User: The target is the toxin YoeB from the Patescibacteria group, and the binder is a nanobody.

Target sequence: MELRFTTSFEAEHKKITRGNDPLKRKIKKQLRLLLANINHPSLRLHKLASGLFWSISIDKSVRALIIIEKEWIYVYHIGKHEDVY

Starting design: EVQLVESGGGVVQPGGSLRLSCAASGFSFDLLPLYWYRQAAGIERELIASIDIFDTPKYVDSVKGRFTISRDNSENTMYLQMNSLRAEDTGLYYCATFVPSKRTRPLVWGQGTLVTVSS

Co-folded model of the target and the binder:
Amino acid sequence: MELRFTTSFEAEHKKITRGNDPLKRKIKKQLRLLLANINHPSLRLHKLASGLFWSISIDKSVRALIIIEKEWIYVYHIGKHEDVY
Amino acid sequence: EVQLVESGGGVVQPGGSLRLSCAASGFSFDLLPLYWYRQAAGIERELIASIDIFDTPKYVDSVKGRFTISRDNSENTMYLQMNSLRAEDTGLYYCATFVPSKRTRPLVWGQGTLVTVSS
């Protein structure tokens, strides 16, 4: 199981982590946890009502949207709760 | 689009050392898993080392203990330090990564750098 990132995620990640090294480290921590144990409680994994994306928690206000495939997890978006839903 | 350029290949005696570099552009480097492959004449490319976005290295048995993969996100460059080189290490060395945003299999490859180990 491996991670792949979209260009949308790349742009959003650059924007939200600019001047915010703690957030950048937290994103890596949560992505590592996602690969190790997708059901870990701190991820707060749930499927969005639209049916396309799953959401995982980065911190109290920031979430990432993913698509889960058989061989890889596709990380599509990242941002504050209101910006990604 | 992601582009990869290898460098650092050359001719070296058995027991010698080389350091290969792979410069990446066109995507955030720290989001790229990175791989070294090699290809000897008449043989398919083989994966020899990888380093993930968490800086965790992996090696095949034939190079373990002799080769060290690393990455420097500030220089957008991956390295392969090759020590205790042997004749069977001769080949064309490629760096590779997954194509971002594609659901299909493809790896992006550099053009390769030639390593020749000979007396």

How does this design sit on the target?

Model: With each chain numbered sequentially, not by an antibody scheme, CDR1 residues F27, S28 and L31 gather around target E10 and its neighbours. In CDR2, I53 meets target F5, and F54 lies along the helix bearing target K28 and R32. CDR3 reaches target R4, T7, E69, W72 and Y74. All structures and binding changes here are computed predictions, not observations.

User: What does R103G do?

Model: It is predicted to be tolerated. Glycine gives up a salt bridge with target E69 and contact with target W72, which binder F98 picks up. The arginine seems dispensable, and the starting sequence remains the working design.

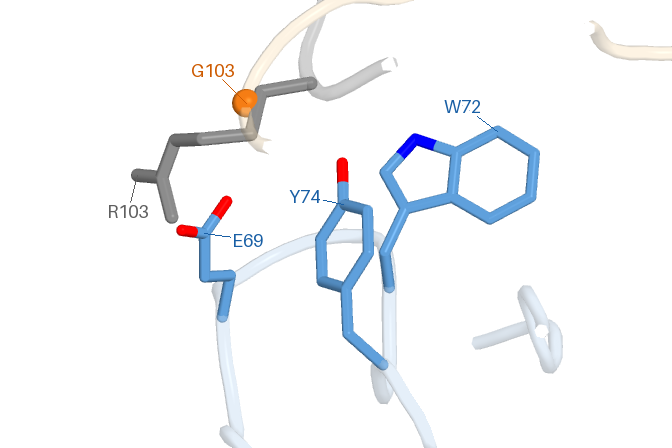
R103G near target E69, W72 and Y74, with the old side chain gray, the new one orange and target residues blue. Only one of the repeated predictions is pictured each time, with dashes for its possible hydrogen bonds; the discussion ignores those that don't recur across predictions.

User: And S101Q/R103P?

Model: Predicted binding is about unchanged. Q101 rests against target T7 without serine's hydrogen bonds, and P103 meets target Y74 without arginine's salt bridge. Those polar links appear to add little, and neither edit is kept.

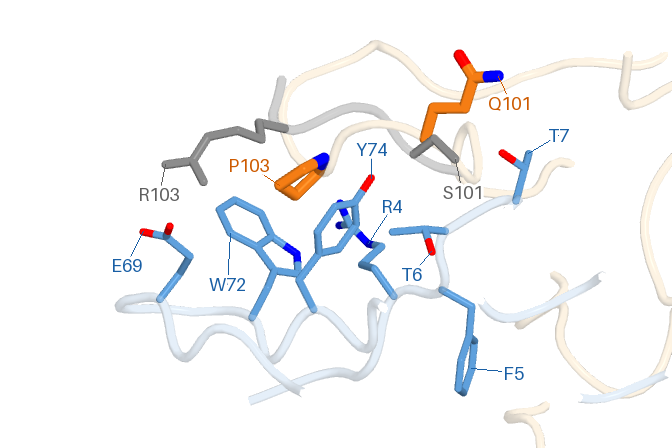
S101Q/R103P beside target T7, E69, W72 and Y74.

User: What about S28A?

Model: Predicted affinity is lower, so serine stays. It hydrogen-bonds to target E10 through both backbone and side chain. Losing the hydroxyl may be the cost, but the variant cannot be placed reliably enough to tell.

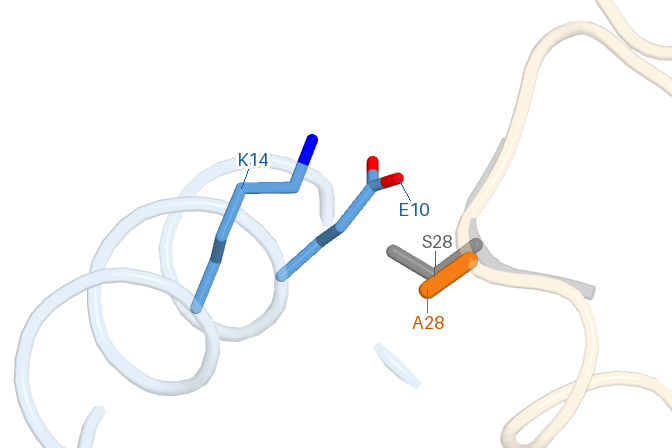
S28A beside target E10 and K14.

User: How does I53Y fare?

Model: Predicted binding is improved. Isoleucine touches target F5 and makes a backbone hydrogen bond to target K28, whereas tyrosine nestles against target F5, K28 and L31. The larger ring probably fills this mostly nonpolar patch better. This variant becomes the working design.

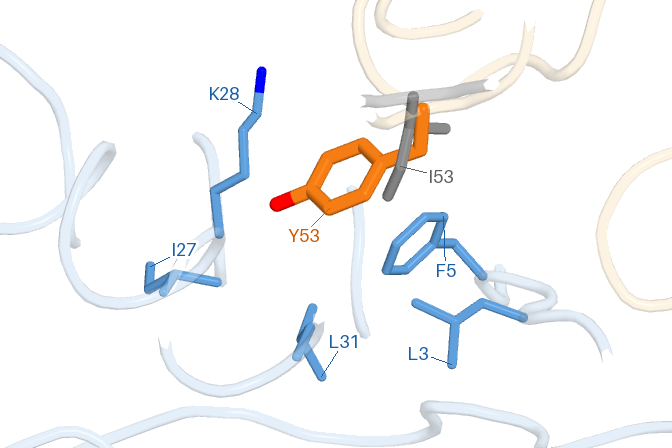
I53Y among target F5, K28 and L31.

User: What happens with D30K/F98Q?

Model: This is expected to be a much weaker binder, with no dependable pose, and is dropped. In the working design, D30 grazes target H13 and K24, and F98 leans on target R4. Lysine could repel target K24 and glutamine removes an aromatic surface, but their effects cannot be separated.

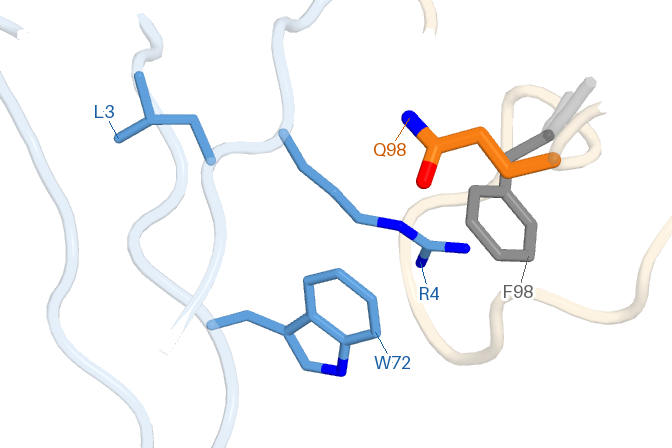
F98Q near target L3, R4 and W72.

User: And F54N?

Model: Predicted affinity is far lower, so phenylalanine stays. Its ring lies against target L3, K28, L31, R32 and L35, while the variant's placement is uncertain. A small polar amide probably cannot cover that leucine-rich surface.

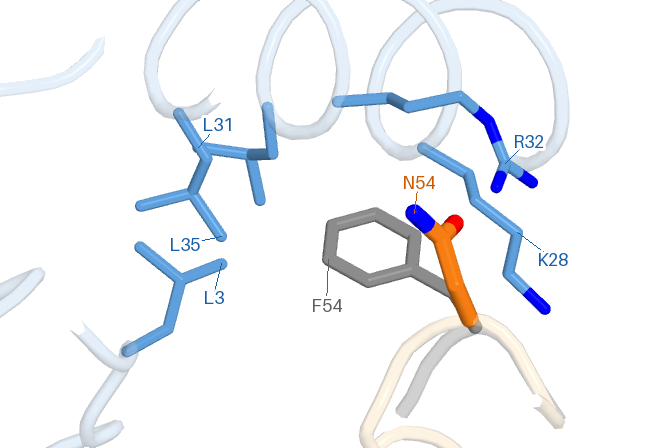
F54N, laid onto the earlier design's pose, among target L3, K28, L31, R32 and L35.

User: What does D30E do?

Model: Predicted binding is essentially unchanged. The longer glutamate forms a salt bridge with target K24, which aspartate only skims here. An exposed ion pair may gain little over contact with water, and the edit is not kept.

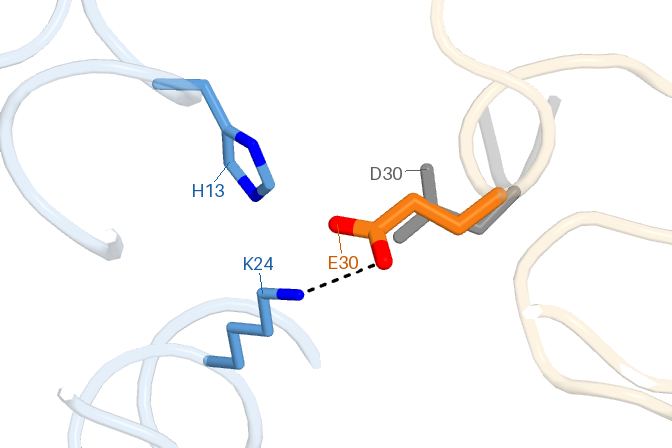
D30E near target H13 and K24.

User: How about F27L/R105H?

Model: The pair is predicted to be damaging and is set aside. Leucine loses phenylalanine's hold on target F5, T6, T7 and E10, and binder S28 loses its side-chain bond to target E10. Histidine eases the like-charge pairing with target R4 and bonds to the target F5 backbone. The CDR1 losses may outweigh such gains, though this variant isolates neither edit.

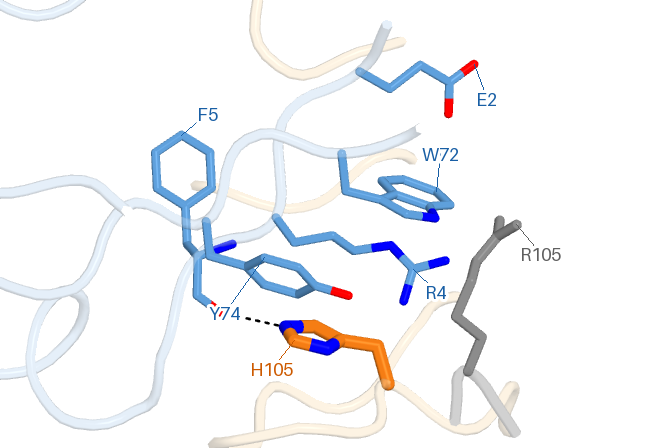
R105H beside target R4, F5, W72 and Y74.

User: And F54E?

Model: Predicted binding is sharply reduced, and no trustworthy pose emerges. Although target K28 and R32 are positive, an acid apparently cannot replace the ring's contact with the target leucines. Binder F54 stays.

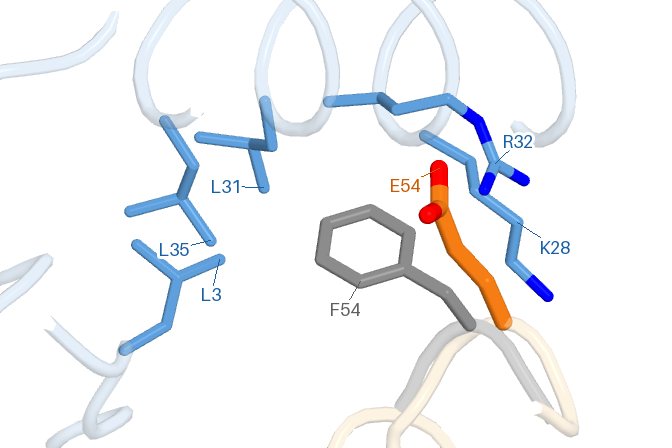
F54E, laid onto the earlier design's pose, with target L3, K28, L31, R32 and L35.

User: What comes of P33N/D55E?

Model: Predicted affinity is higher. Proline has no lasting target contact, while asparagine hydrogen-bonds to the backbone of target L3. Either acid at binder position 55 only brushes target K28, and binder F98 gains contact with target W72. The new bond is a plausible cause, but the credit belongs to the pair, and both enter the working design.

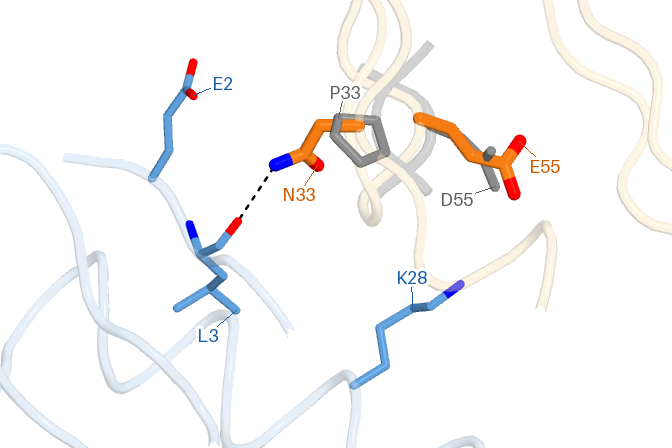
P33N/D55E near target E2, L3 and K28.

User: What about T56D?

Model: It is predicted to be advantageous and is carried forward. Where threonine makes no steady contact, aspartate forms a salt bridge with target R32. Binder F54 also gains a backbone hydrogen bond to that arginine, and binder E55 pairs with target K28. Acids seem to suit the basic rim of the nonpolar patch.

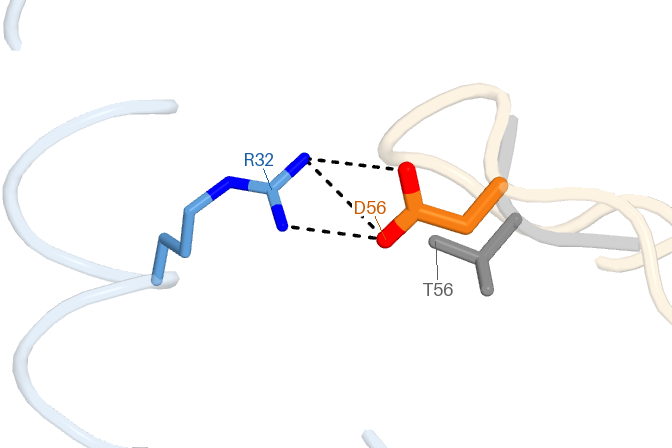
T56D beside target R32.

User: And D56Q?

Model: Predicted binding is reduced. Neutral glutamine loses the salt bridge with target R32, and the backbone bond from binder F54 goes too. With threonine also disengaged, charge looks important here, and aspartate stays.

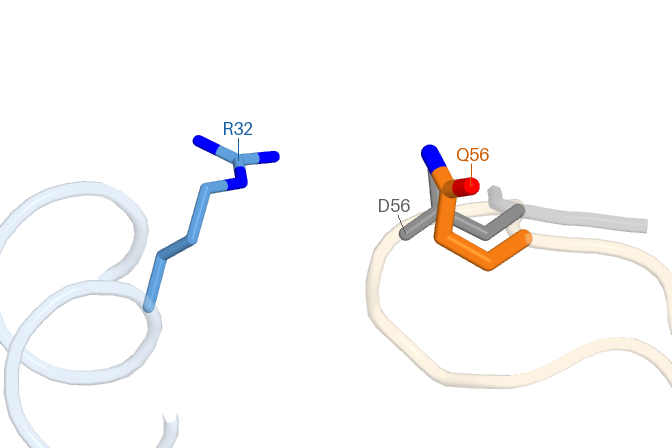
D56Q beside target R32.

User: What does S28A do in the current working design?

Model: It is again expected to give a weaker binder and is not kept. Alanine still touches target E10 and retains the backbone bond, which points to the missing hydroxyl bond as the cost.

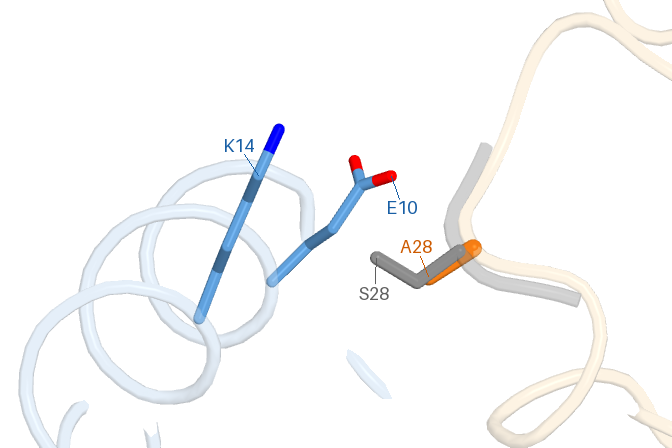
S28A with target E10 and K14.

User: How does Y53I fare?

Model: Predicted affinity is much lower, so tyrosine stays. Isoleucine keeps contact with target F5 but not target K28 or L31, and binder E55 loses its salt bridge. The ring may both fill the patch and position target K28 for that pairing.

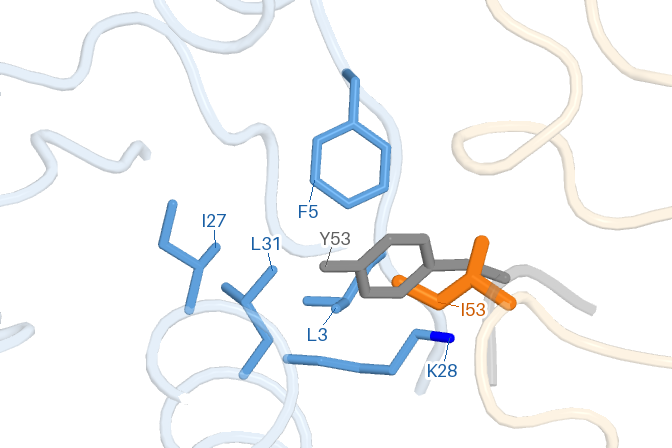
Y53I among target F5, K28 and L31.

User: And F27L alone?

Model: It is predicted to be damaging and is dropped. Phenylalanine spans target F5, T6, T7 and E10, while leucine only grazes the last. Binder N33 and F98 also lose their links to target L3 and R4, respectively, suggesting that the ring helps seat the wider interface.

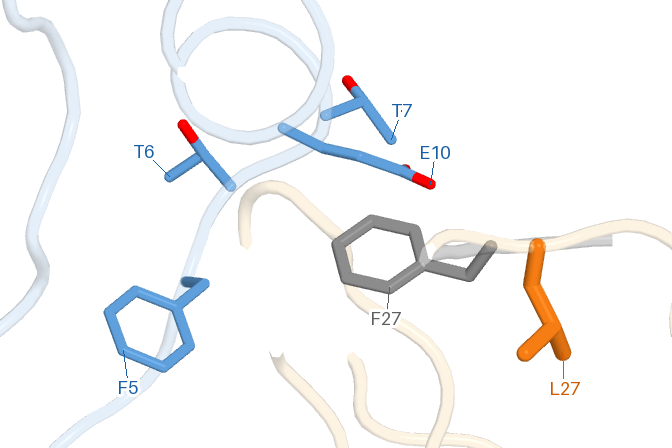
F27L near target F5, T6, T7 and E10.

User: What about F27P/R103K?

Model: Predicted binding is reduced, and neither edit is kept. Proline loses the ring's contacts, and lysine loses arginine's links to target E69 and Y74. Hydrogen bonds from binder S28 and N33 also vanish. Earlier tolerance at binder position 103 makes F27P the likelier cause, though it is not isolated.

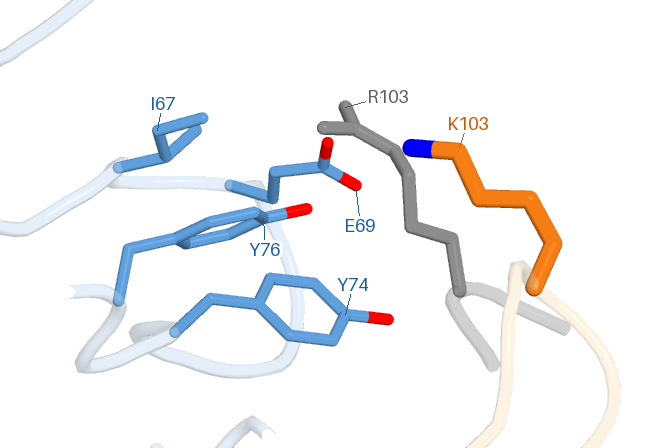
R103K near target I67, E69, Y74 and Y76.

User: And F27N/R103M?

Model: Predicted affinity is lower, so the working design stands. Asparagine trades the ring's contacts for a hydrogen bond to target K14, while methionine touches target Y74 but loses the bridge to target E69. Binder S28 and N33 each lose a hydrogen bond too. The new polar contact apparently cannot offset the combined losses.

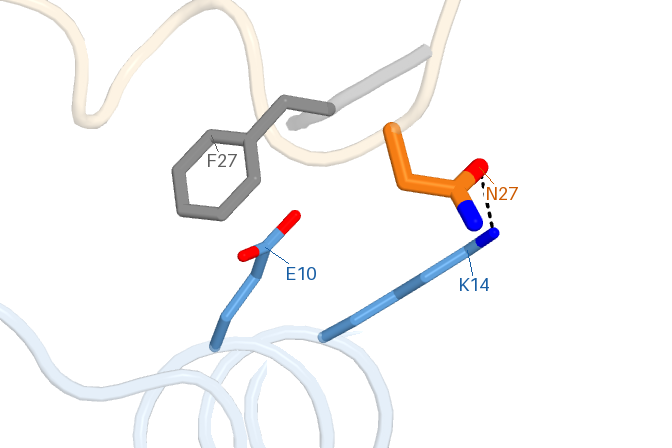
F27N near target E10 and K14, with the old binder laid onto the new pose.

User: What does L31W in the binder do?

Model: It is predicted to be severely damaging, so leucine stays. Leucine fits against target F5, F9 and E10. Tryptophan may be too bulky there, though without a reliable pose that remains an inference.

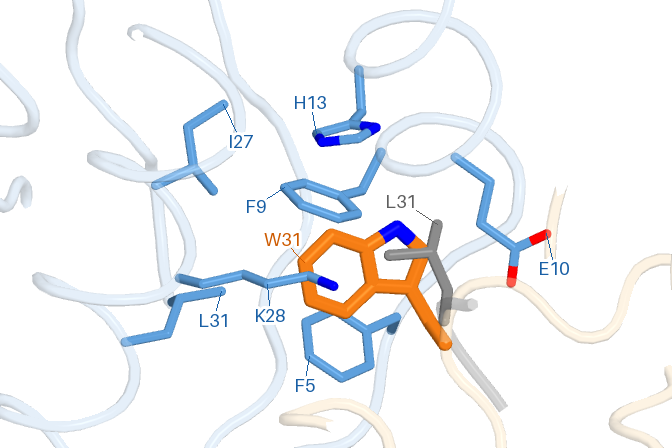
Binder L31W among target F5, F9, E10 and H13.

User: How about S28I?

Model: This variant is expected to be a far weaker binder and is not kept. Isoleucine touches target E10 and K14 but makes neither of serine's hydrogen bonds, and binder F27 comes away from target F5, T6 and T7. Branched bulk probably displaces the loop, which would explain why it costs more than alanine.

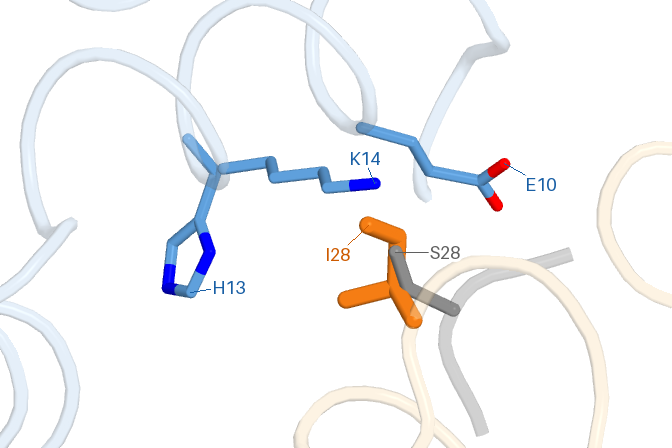
S28I beside target E10, H13 and K14.

User: Which design comes out best overall?

Model: The one carrying P33N/I53Y/D55E/T56D. Its predicted affinity is far higher than the starting design's, and its interface is modelled with confidence.

Final design: EVQLVESGGGVVQPGGSLRLSCAASGFSFDLLNLYWYRQAAGIERELIASIDYFEDPKYVDSVKGRFTISRDNSENTMYLQMNSLRAEDTGLYYCATFVPSKRTRPLVWGQGTLVTVSS

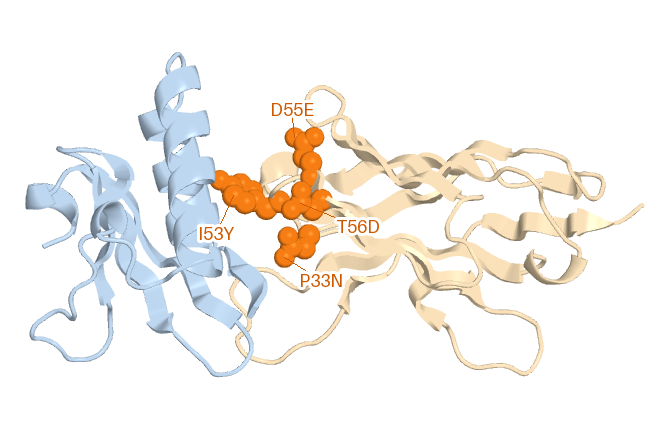
The final complex, with the target pale blue, the binder pale orange and the side chains of P33N/I53Y/D55E/T56D as orange spheres.

User: What does this target want from a binder?

Model: The predictions favor aromatic rings at binder positions 53 and 54, covering target F5 and the nearby leucines, with an acid at 56 facing target R32. Binder N33 and E55 are favored as a pair, reaching the target L3 backbone and target K28. In CDR1, they favor phenylalanine at 27, a small hydrogen-bonding serine at 28 for target E10, and a moderately sized leucine at 31. Binder position 103 is more forgiving, and 30 accepts either acid.

The things to avoid in the binder are a polar or acidic replacement at 54, loss of the ring at 27 or 53, a neutral residue at 56, loss of the hydroxyl at 28, extra bulk at 28 or 31, and the D30K/F98Q combination.